Side-chain preferences of a nanobody modelled against a cyanobacterial UPF0235 protein

The surface covered by the nanobody is formed by two helices and their neighbouring loops, and it mixes small nonpolar side chains, exposed backbone and a few charged groups. It belongs to the UPF0235 protein KC474_07105, from unclassified Cyanobacteriota. All structures and binding effects described here come from prediction, and none has been measured.

Target sequence: MIVVRSYKTGALLPVKVVPNSSQSCIDVPEAGDTALRVRVQAVPDKGQANTAVCRLLASVLAVPKQSVVVHRGQTSRQKQIWVSTLTPAQVLEALHAAIGGEGRLVLG

Starting nanobody: QVQLQESGGGLVQAGGSLRLSCAASGNTSGITVVGWYRQAPGKEREFVAGINRRIGSYADSVKGRFTISRDNAKNTVYLQMNSLKPEDTAVYYCAADVWGEDTPYWGQGTQVTVSS

Predicted structure:
Amino acid sequence: MIVVRSYKTGALLPVKVVPNSSQSCIDVPEAGDTALRVRVQAVPDKGQANTAVCRLLASVLAVPKQSVVVHRGQTSRQKQIWVSTLTPAQVLEALHAAIGGEGRLVLG
Amino acid sequence: QVQLQESGGGLVQAGGSLRLSCAASGNTSGITVVGWYRQAPGKEREFVAGINRRIGSYADSVKGRFTISRDNAKNTVYLQMNSLKPEDTAVYYCAADVWGEDTPYWGQGTQVTVSS
Repeated sequence: MIVVRSYKTGALLPVKVVPNSSQSCIDVPEAGDTALRVRVQAVPDKGQANTAVCRLLASVLAVPKQSVVVHRGQTSRQKQIWVSTLTPAQVLEALHAAIGGEGRLVLG
Repeated sequence: QVQLQESGGGLVQAGGSLRLSCAASGNTSGITVVGWYRQAPGKEREFVAGINRRIGSYADSVKGRFTISRDNAKNTVYLQMNSLKPEDTAVYYCAADVWGEDTPYWGQGTQVTVSS
């Protein structure tokens, strides 16, 4: 299960980054997933991949891109993303509307 | 390359409603998210609501009272504000994120004043 937790006034979302992809997209969660797989076209240079991940998530969540930042794991493909403008419940609602994954994304 | 013009602000009594408009012009094809922010005197600017091509997202403080919507033919995003409270008094700004650009485009702001 992918656990979304409160952090300050927002939410932390665990993400697994897949760089060098043919397209930018978010995978529908699968059984056993503990992080949301986010595919980006950017090369694996951590600065470019981080920027691409945050831009894609902001677009998907319909929030300003400045409100989506890498909280932890700046140099890892496994990251904690902070969405400063939405609660965990709001993040789950937006992700379910955008990509599905019922029962795979839960409140922390 | 994107210009944003807010309108619809004004003075309204508590419990009343207003509809804000954000008209976009210029090179609008790359816009991914249009958001509304507000800034009250002495406070930091805060996110109110955002919209992409599918869904709207809302700050917790306005959920259930405000509705964001869009008219693609007019390149305009609306913020319907119902059940207004004095705490909603602020300058409201719209902002547009454009794919591939680091900095959003901002409108000039429109004043909303809610009296008791």

Residues are numbered sequentially along each chain, without an antibody numbering scheme. Each candidate is compared with the parent sequence, the best design up to that point.

The first candidate is V33→S + D97→M. In the nanobody's CDR1, V33 packs against target A62 and V63, while D97 in CDR3 lies against target K65 and hydrogen-bonds to its backbone. The pair is expected to reduce affinity greatly, and no reliable complex emerges. Serine offers less nonpolar surface and methionine lacks the carboxylate, so either could be responsible.

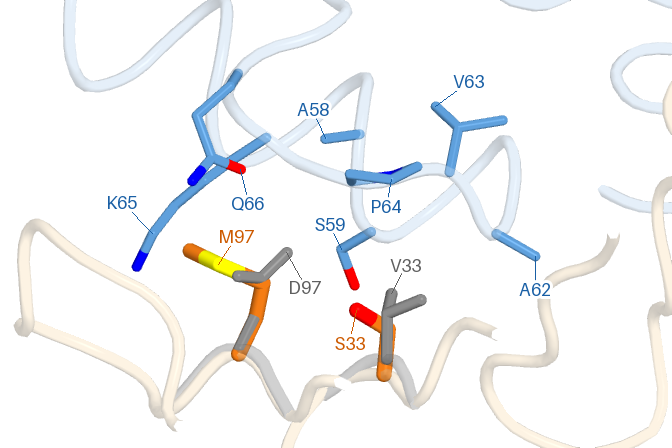
V33→S + D97→M superposed on the parent pose near target A62, V63 and K65, with old side chains gray, new ones orange and target residues blue. In every panel, a dashed line is a polar contact in that particular model; a bond that most other predictions lack is treated as absent in the text.

N52→G + S57→N + A59→N alters CDR2. N52 hydrogen-bonds to the backbone of target S59 and V60, S57 does so to L61, and binder A59 grazes target T85 and Q90. A large loss of affinity is expected, with no dependable pose. Glycine cannot replace the asparagine's side-chain hydrogen bonds, which may be part of the cause.

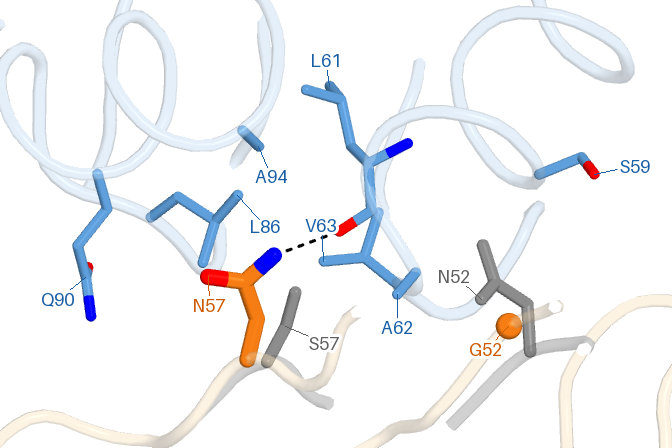
S57→N and N52→G near target S59, L61 and A62.

In N52→D + G100→R + P104→L, the same asparagine changes along with two CDR3 residues: G100, at the edge of target R55, and P104, against target Q66. Predicted affinity falls steeply and the binding mode becomes uncertain. Aspartate cannot donate hydrogen bonds to backbone carbonyls, and the new arginine might repel target R55.

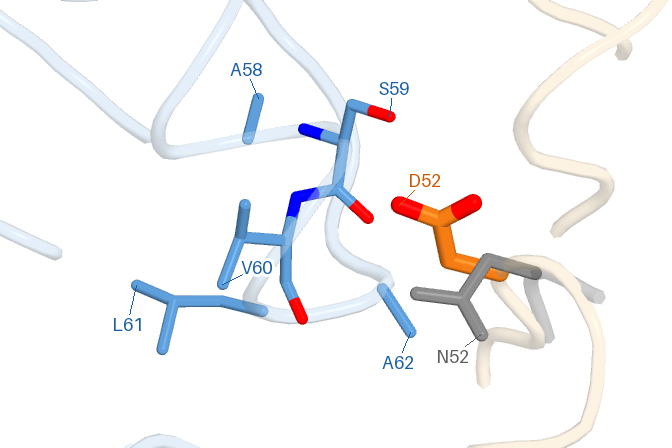
N52→D superposed on the parent pose beside target S59, V60 and A62.

R54→Y + Y58→N replaces the CDR2 residues that hydrogen-bond to the backbone of target A98 and to target Q90, respectively. This candidate is expected to reduce affinity. N58 keeps the Q90 bond, which uses the binder's backbone, but Y54 finds no stable partner. Other losses include the salt bridge from binder K63 to target E93, so the cost may be spread across the interface.

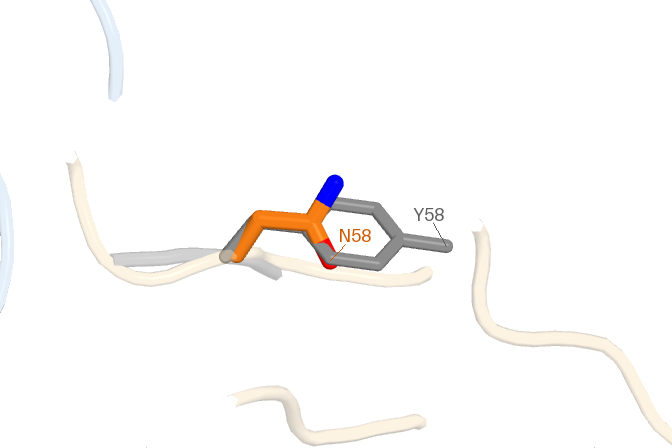
Y58→N, with no target residue close enough to be drawn.

I55→M + S57→V changes a CDR2 isoleucine resting on target A94 and the serine bonded to the target L61 backbone. The combination is expected to enhance affinity and becomes the parent sequence. M55 reaches target L61 as well as A94, and V57 packs on target A62 and L86. Added nonpolar contact plausibly outweighs the lost hydrogen bond.

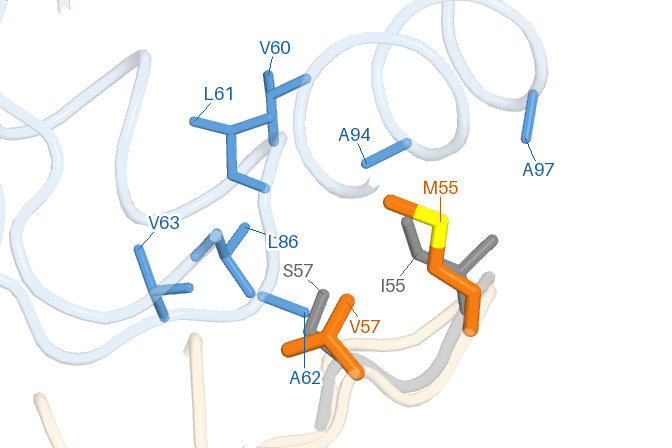
S57→V and I55→M among target L61, A62, L86 and A94.

V33→I + E101→L + P104→A follows. V33 sits on target A62 and V63, and in CDR3, E101 brushes target K65 while P104 meets Q66. Much weaker binding is predicted, without a credible pose. Isoleucine may crowd the space that valine fills, although the CDR3 mutations could equally be at fault.

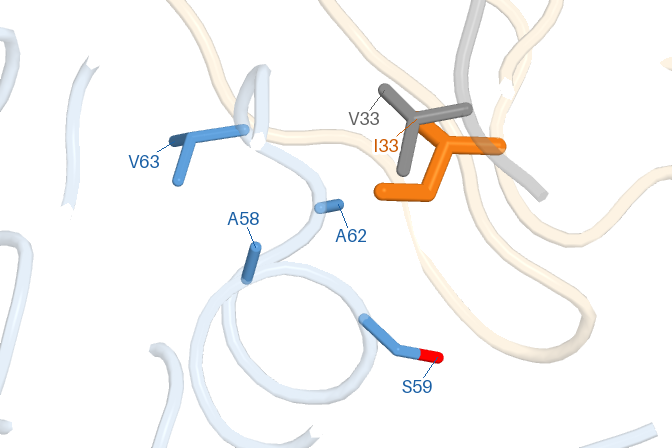
V33→I beside target S59, A62 and V63.

The next candidate is I51→L + W99→F + G100→D. I51 in CDR2 only skims target A62, whereas W99 in CDR3 packs on target R55 and G100 lies close to it. Affinity is expected to decline. D100 forms a salt bridge with target R55, but F99 merely grazes target K65, suggesting that the new charge pair does not repay the lost tryptophan packing.

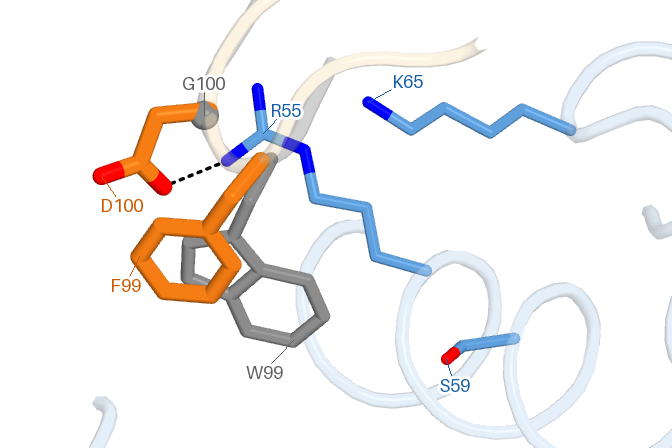
W99→F and G100→D near target R55, S59 and K65.

M55→I + Y58→N + A59→T acts on CDR2 residues that pack on target L61 and A94, bond to Q90 and lightly touch Q90, respectively. Stronger binding is predicted, and all three mutations are carried forward. I55 keeps A94, N58 keeps its bond, and T59 grazes T85 and Q90. Binder V33 gains target S59 and framework F47 gains target V63, while the K63 salt bridge and D97 hydrogen bond disappear. A small reseating of the nanobody may explain the gain.

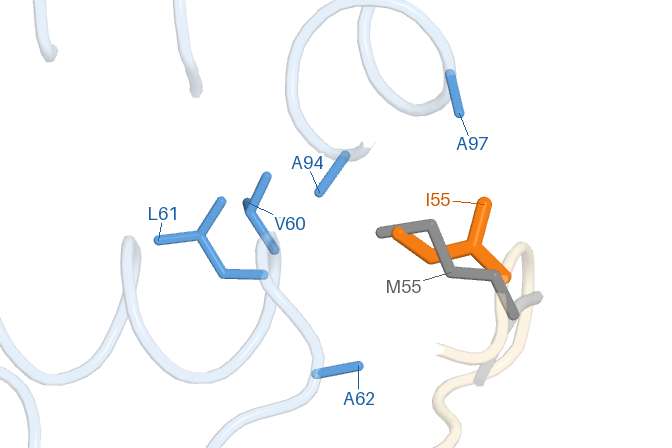
M55→I near target L61, A94 and A97.

V57→T + N58→Y exchanges the valine on target A62 and L86 and the asparagine whose backbone bonds to target Q90. The result is expected to reduce affinity. Y58 retains that bond, and T57 hydrogen-bonds to the A62 backbone but gives up the packing. Since the K63 salt bridge and D97 bond both return, nonpolar contact at position 57 may be worth more than these polar interactions.

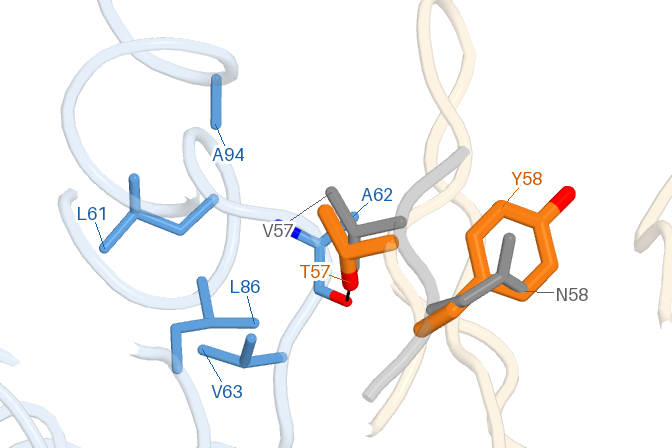
V57→T + N58→Y near target A62, L86 and A94.

In N58→Q + T59→A + P104→D, N58 bonds to target Q90, T59 skims T85 and Q90, and P104 no longer has a steady partner. Affinity is expected to remain about the same, so the parent sequence stands. Q58 preserves the backbone bond, and D104 adds a salt bridge to target K65 and a hydrogen bond to Q66. Binder A59 loses contact and F47 leaves target V63, perhaps cancelling those gains.

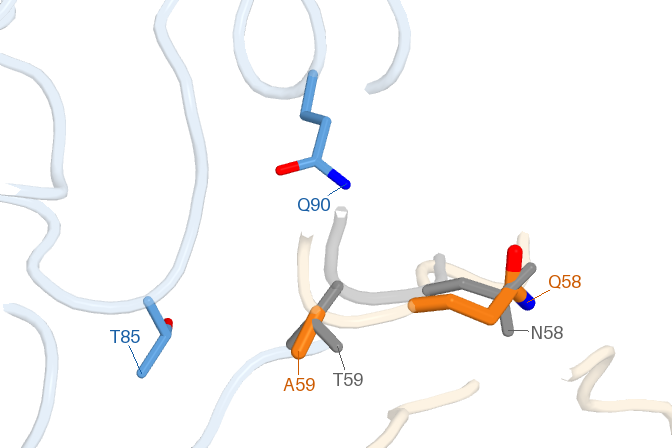
N58→Q + T59→A beside target T85 and Q90.

G50→L + G100→Y replaces two glycines, one in CDR2 just touching target A62 and one in CDR3 just touching target R55. The pair is expected to reduce affinity sharply, and no convincing complex forms. A glycine's slight contact need not imply spare room, and either bulky replacement might clash or restrict its loop.

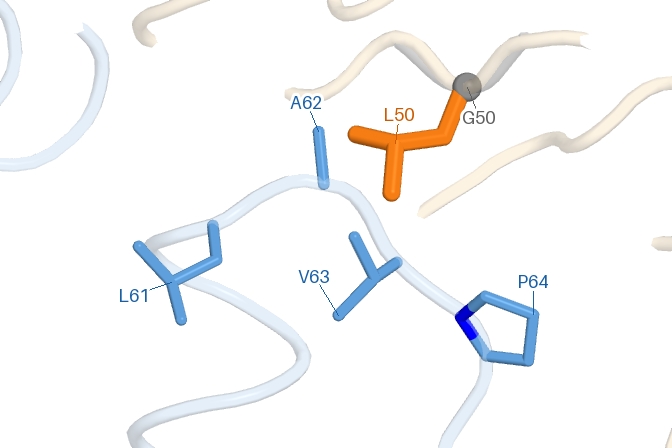
G50→L superposed on the parent pose near target A62, V63 and P64.

D97→E + E101→P + T103→P is confined to CDR3, where D97 packs on target K65, E101 bonds to the K65 backbone and T103 has no lasting contact. These mutations are expected to enhance affinity and enter the parent sequence. E97 packs on target P64 and K65 and forms both a salt bridge with K65 and a hydrogen bond to its backbone. P101 makes only slight contact and P103 none that persists, while binder G100 gains a backbone bond to K65. Glutamate's longer reach and stiffening by proline may both contribute.

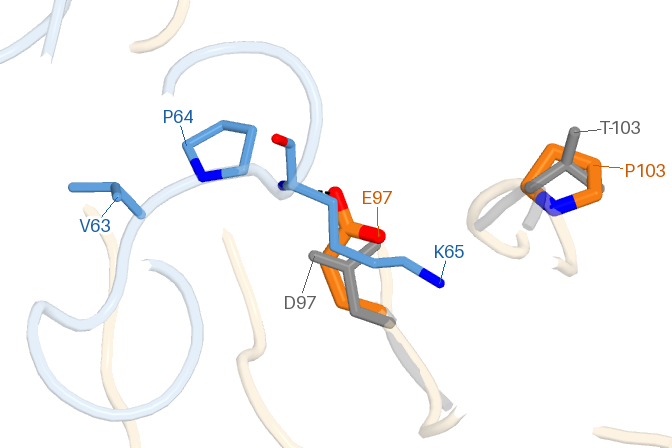
D97→E and T103→P near target V63, P64 and K65.

With V33→L + G50→P + I55→F, the affected residues are V33 on target S59 and A62, G50 beside A62, and I55 on A94. A marked drop in affinity is expected, and the nanobody has no well-defined placement. All three side chains grow, which may overfill a close-fitting interface, and proline could also distort the backbone.

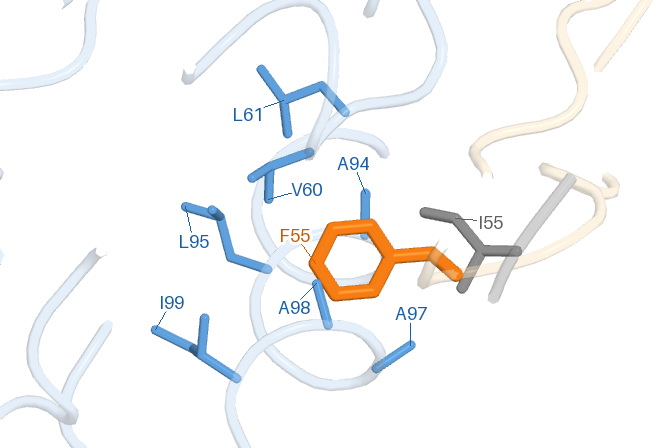
I55→F superposed on the parent pose near target L61, A94 and A98.

R54→Y + N58→S removes an arginine that now bonds to the backbone of target A97 and A98, and changes the residue facing target Q90. Predicted affinity is essentially unchanged, and neither mutation is kept. Y54 packs on A97, S58 maintains the Q90 bond, and binder I55 gains target E93. Packing may compensate here, unlike in the earlier Y54 candidate, where the ring had no partner.

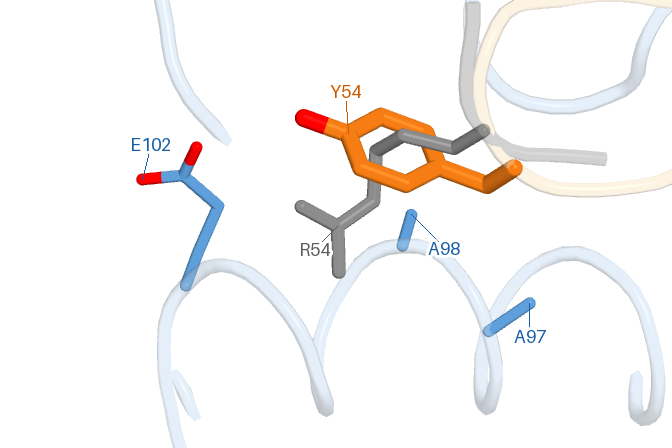
R54→Y near target A97, A98 and E102.

V57→T + W99→D + P101→E changes the valine on target A62 and L86, the tryptophan now on target S59, and the proline near target R55 and K65. Weaker binding is expected. T57 bonds to the L61 and A62 backbone and E101 to K65, but D99 has no stable contact and binder E97 leaves target P64. Again, polar bonds seem a poor exchange for packing.

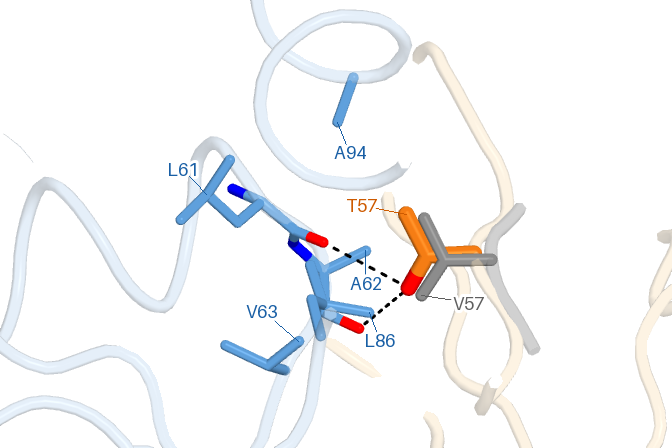
V57→T among target L61, A62 and L86.

V33→I + I55→V + P101→Q involves residues lying on target S59 and A62, on A94, and near R55 and K65, respectively. It is expected to reduce affinity substantially. I33 and V55 keep the same partners, Q101 bonds to K65, and binder D102 gains salt bridges to R55 and K65. However, binder E97 loses its P64 packing, and both E97 and V98 lose hydrogen bonds to K65, suggesting a less favorable CDR3 arrangement.

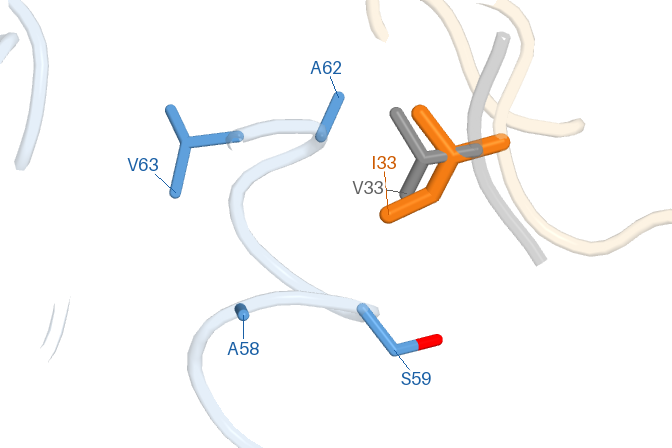
V33→I near target A58, S59 and A62.

In T59→D + D102→P, binder T59 grazes target T85 and Q90, and D102 in CDR3 bonds through its backbone to target K65. The prediction is a large reduction in affinity. Both replacements keep those contacts, and the only loss is binder F47 packing on target V63. The contacts do not explain so large an effect.

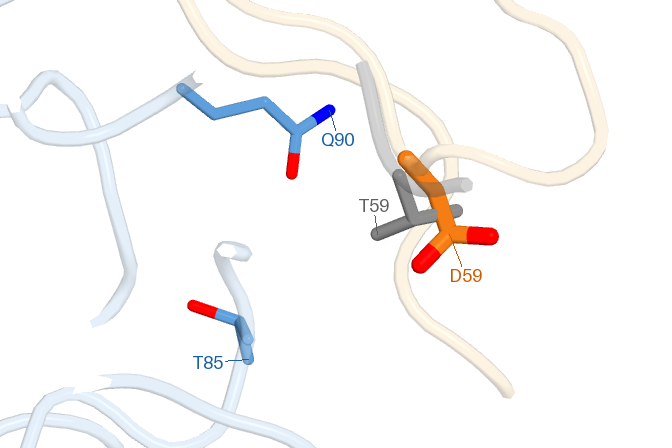
T59→D beside target T85 and Q90.

R54→M + E97→M replaces the arginine bonded to target A97 and A98 and the glutamate engaging target P64 and K65. Affinity is expected to fall heavily, with no trustworthy pose. Methionine can reproduce neither residue's polar interactions. Since position 54 has tolerated tyrosine once, the glutamate is the likelier cause, though it is not tested alone.

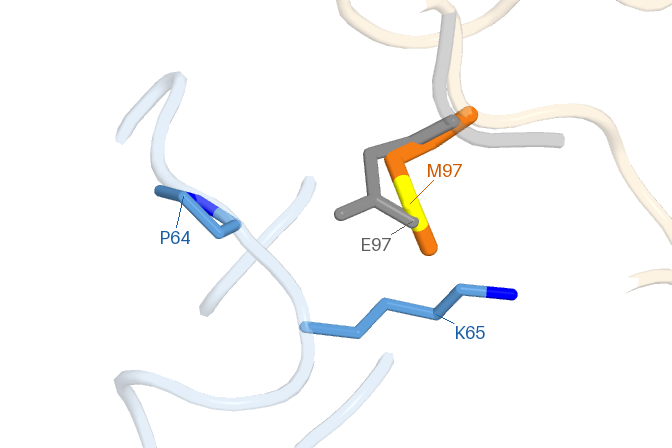
E97→M superposed on the parent pose beside target P64 and K65.

The best design overall carries S57→V + Y58→N + A59→T + D97→E + E101→P + T103→P. It has a confidently modelled interface and is expected to enhance affinity greatly over the starting nanobody.

Final sequence: QVQLQESGGGLVQAGGSLRLSCAASGNTSGITVVGWYRQAPGKEREFVAGINRRIGVNTDSVKGRFTISRDNAKNTVYLQMNSLKPEDTAVYYCAAEVWGPDPPYWGQGTQVTVSS

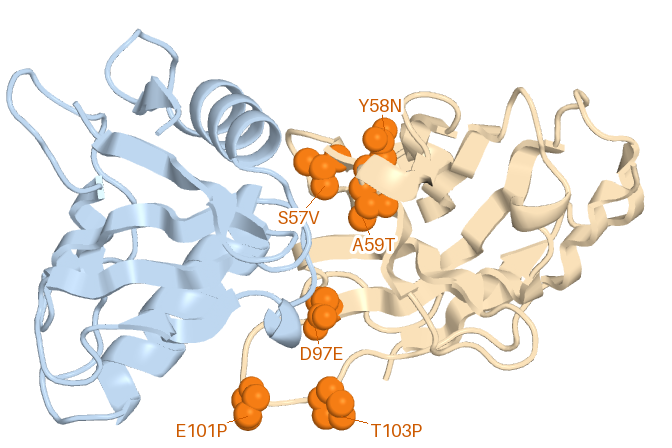
The whole final complex, with the target pale blue, the binder pale orange and side chains that differ from the start as orange spheres.

Because mutations always come in groups, the preferences of single positions remain inferences. The predictions favor close nonpolar coverage of target A62, V63 and P64 by binder V33 and V57 and framework Y37 and F47, with V57 also reaching target L86 and I55 resting on target A94. They favor N52 against the backbone of target S59 and V60, tryptophan at binder position 99, and an acidic residue at 97, with glutamate engaging target K65 most fully. CDR3 backbone bonds surround that lysine, in a loop that accommodates prolines at 101 and 103. Binder position 58 bonds through its backbone and accepts several side chains, while 54 can take arginine or, in one setting, tyrosine.

The predictions disfavor candidates that replace V33 or N52, enlarge G50 or G100, remove the acid at 97, or trade packing at 57 and 99 for polar groups. Extra salt bridges do not reliably improve predicted affinity, which appears to depend more on preserving a close fit over the target's helix ends and the loop between A62 and P64.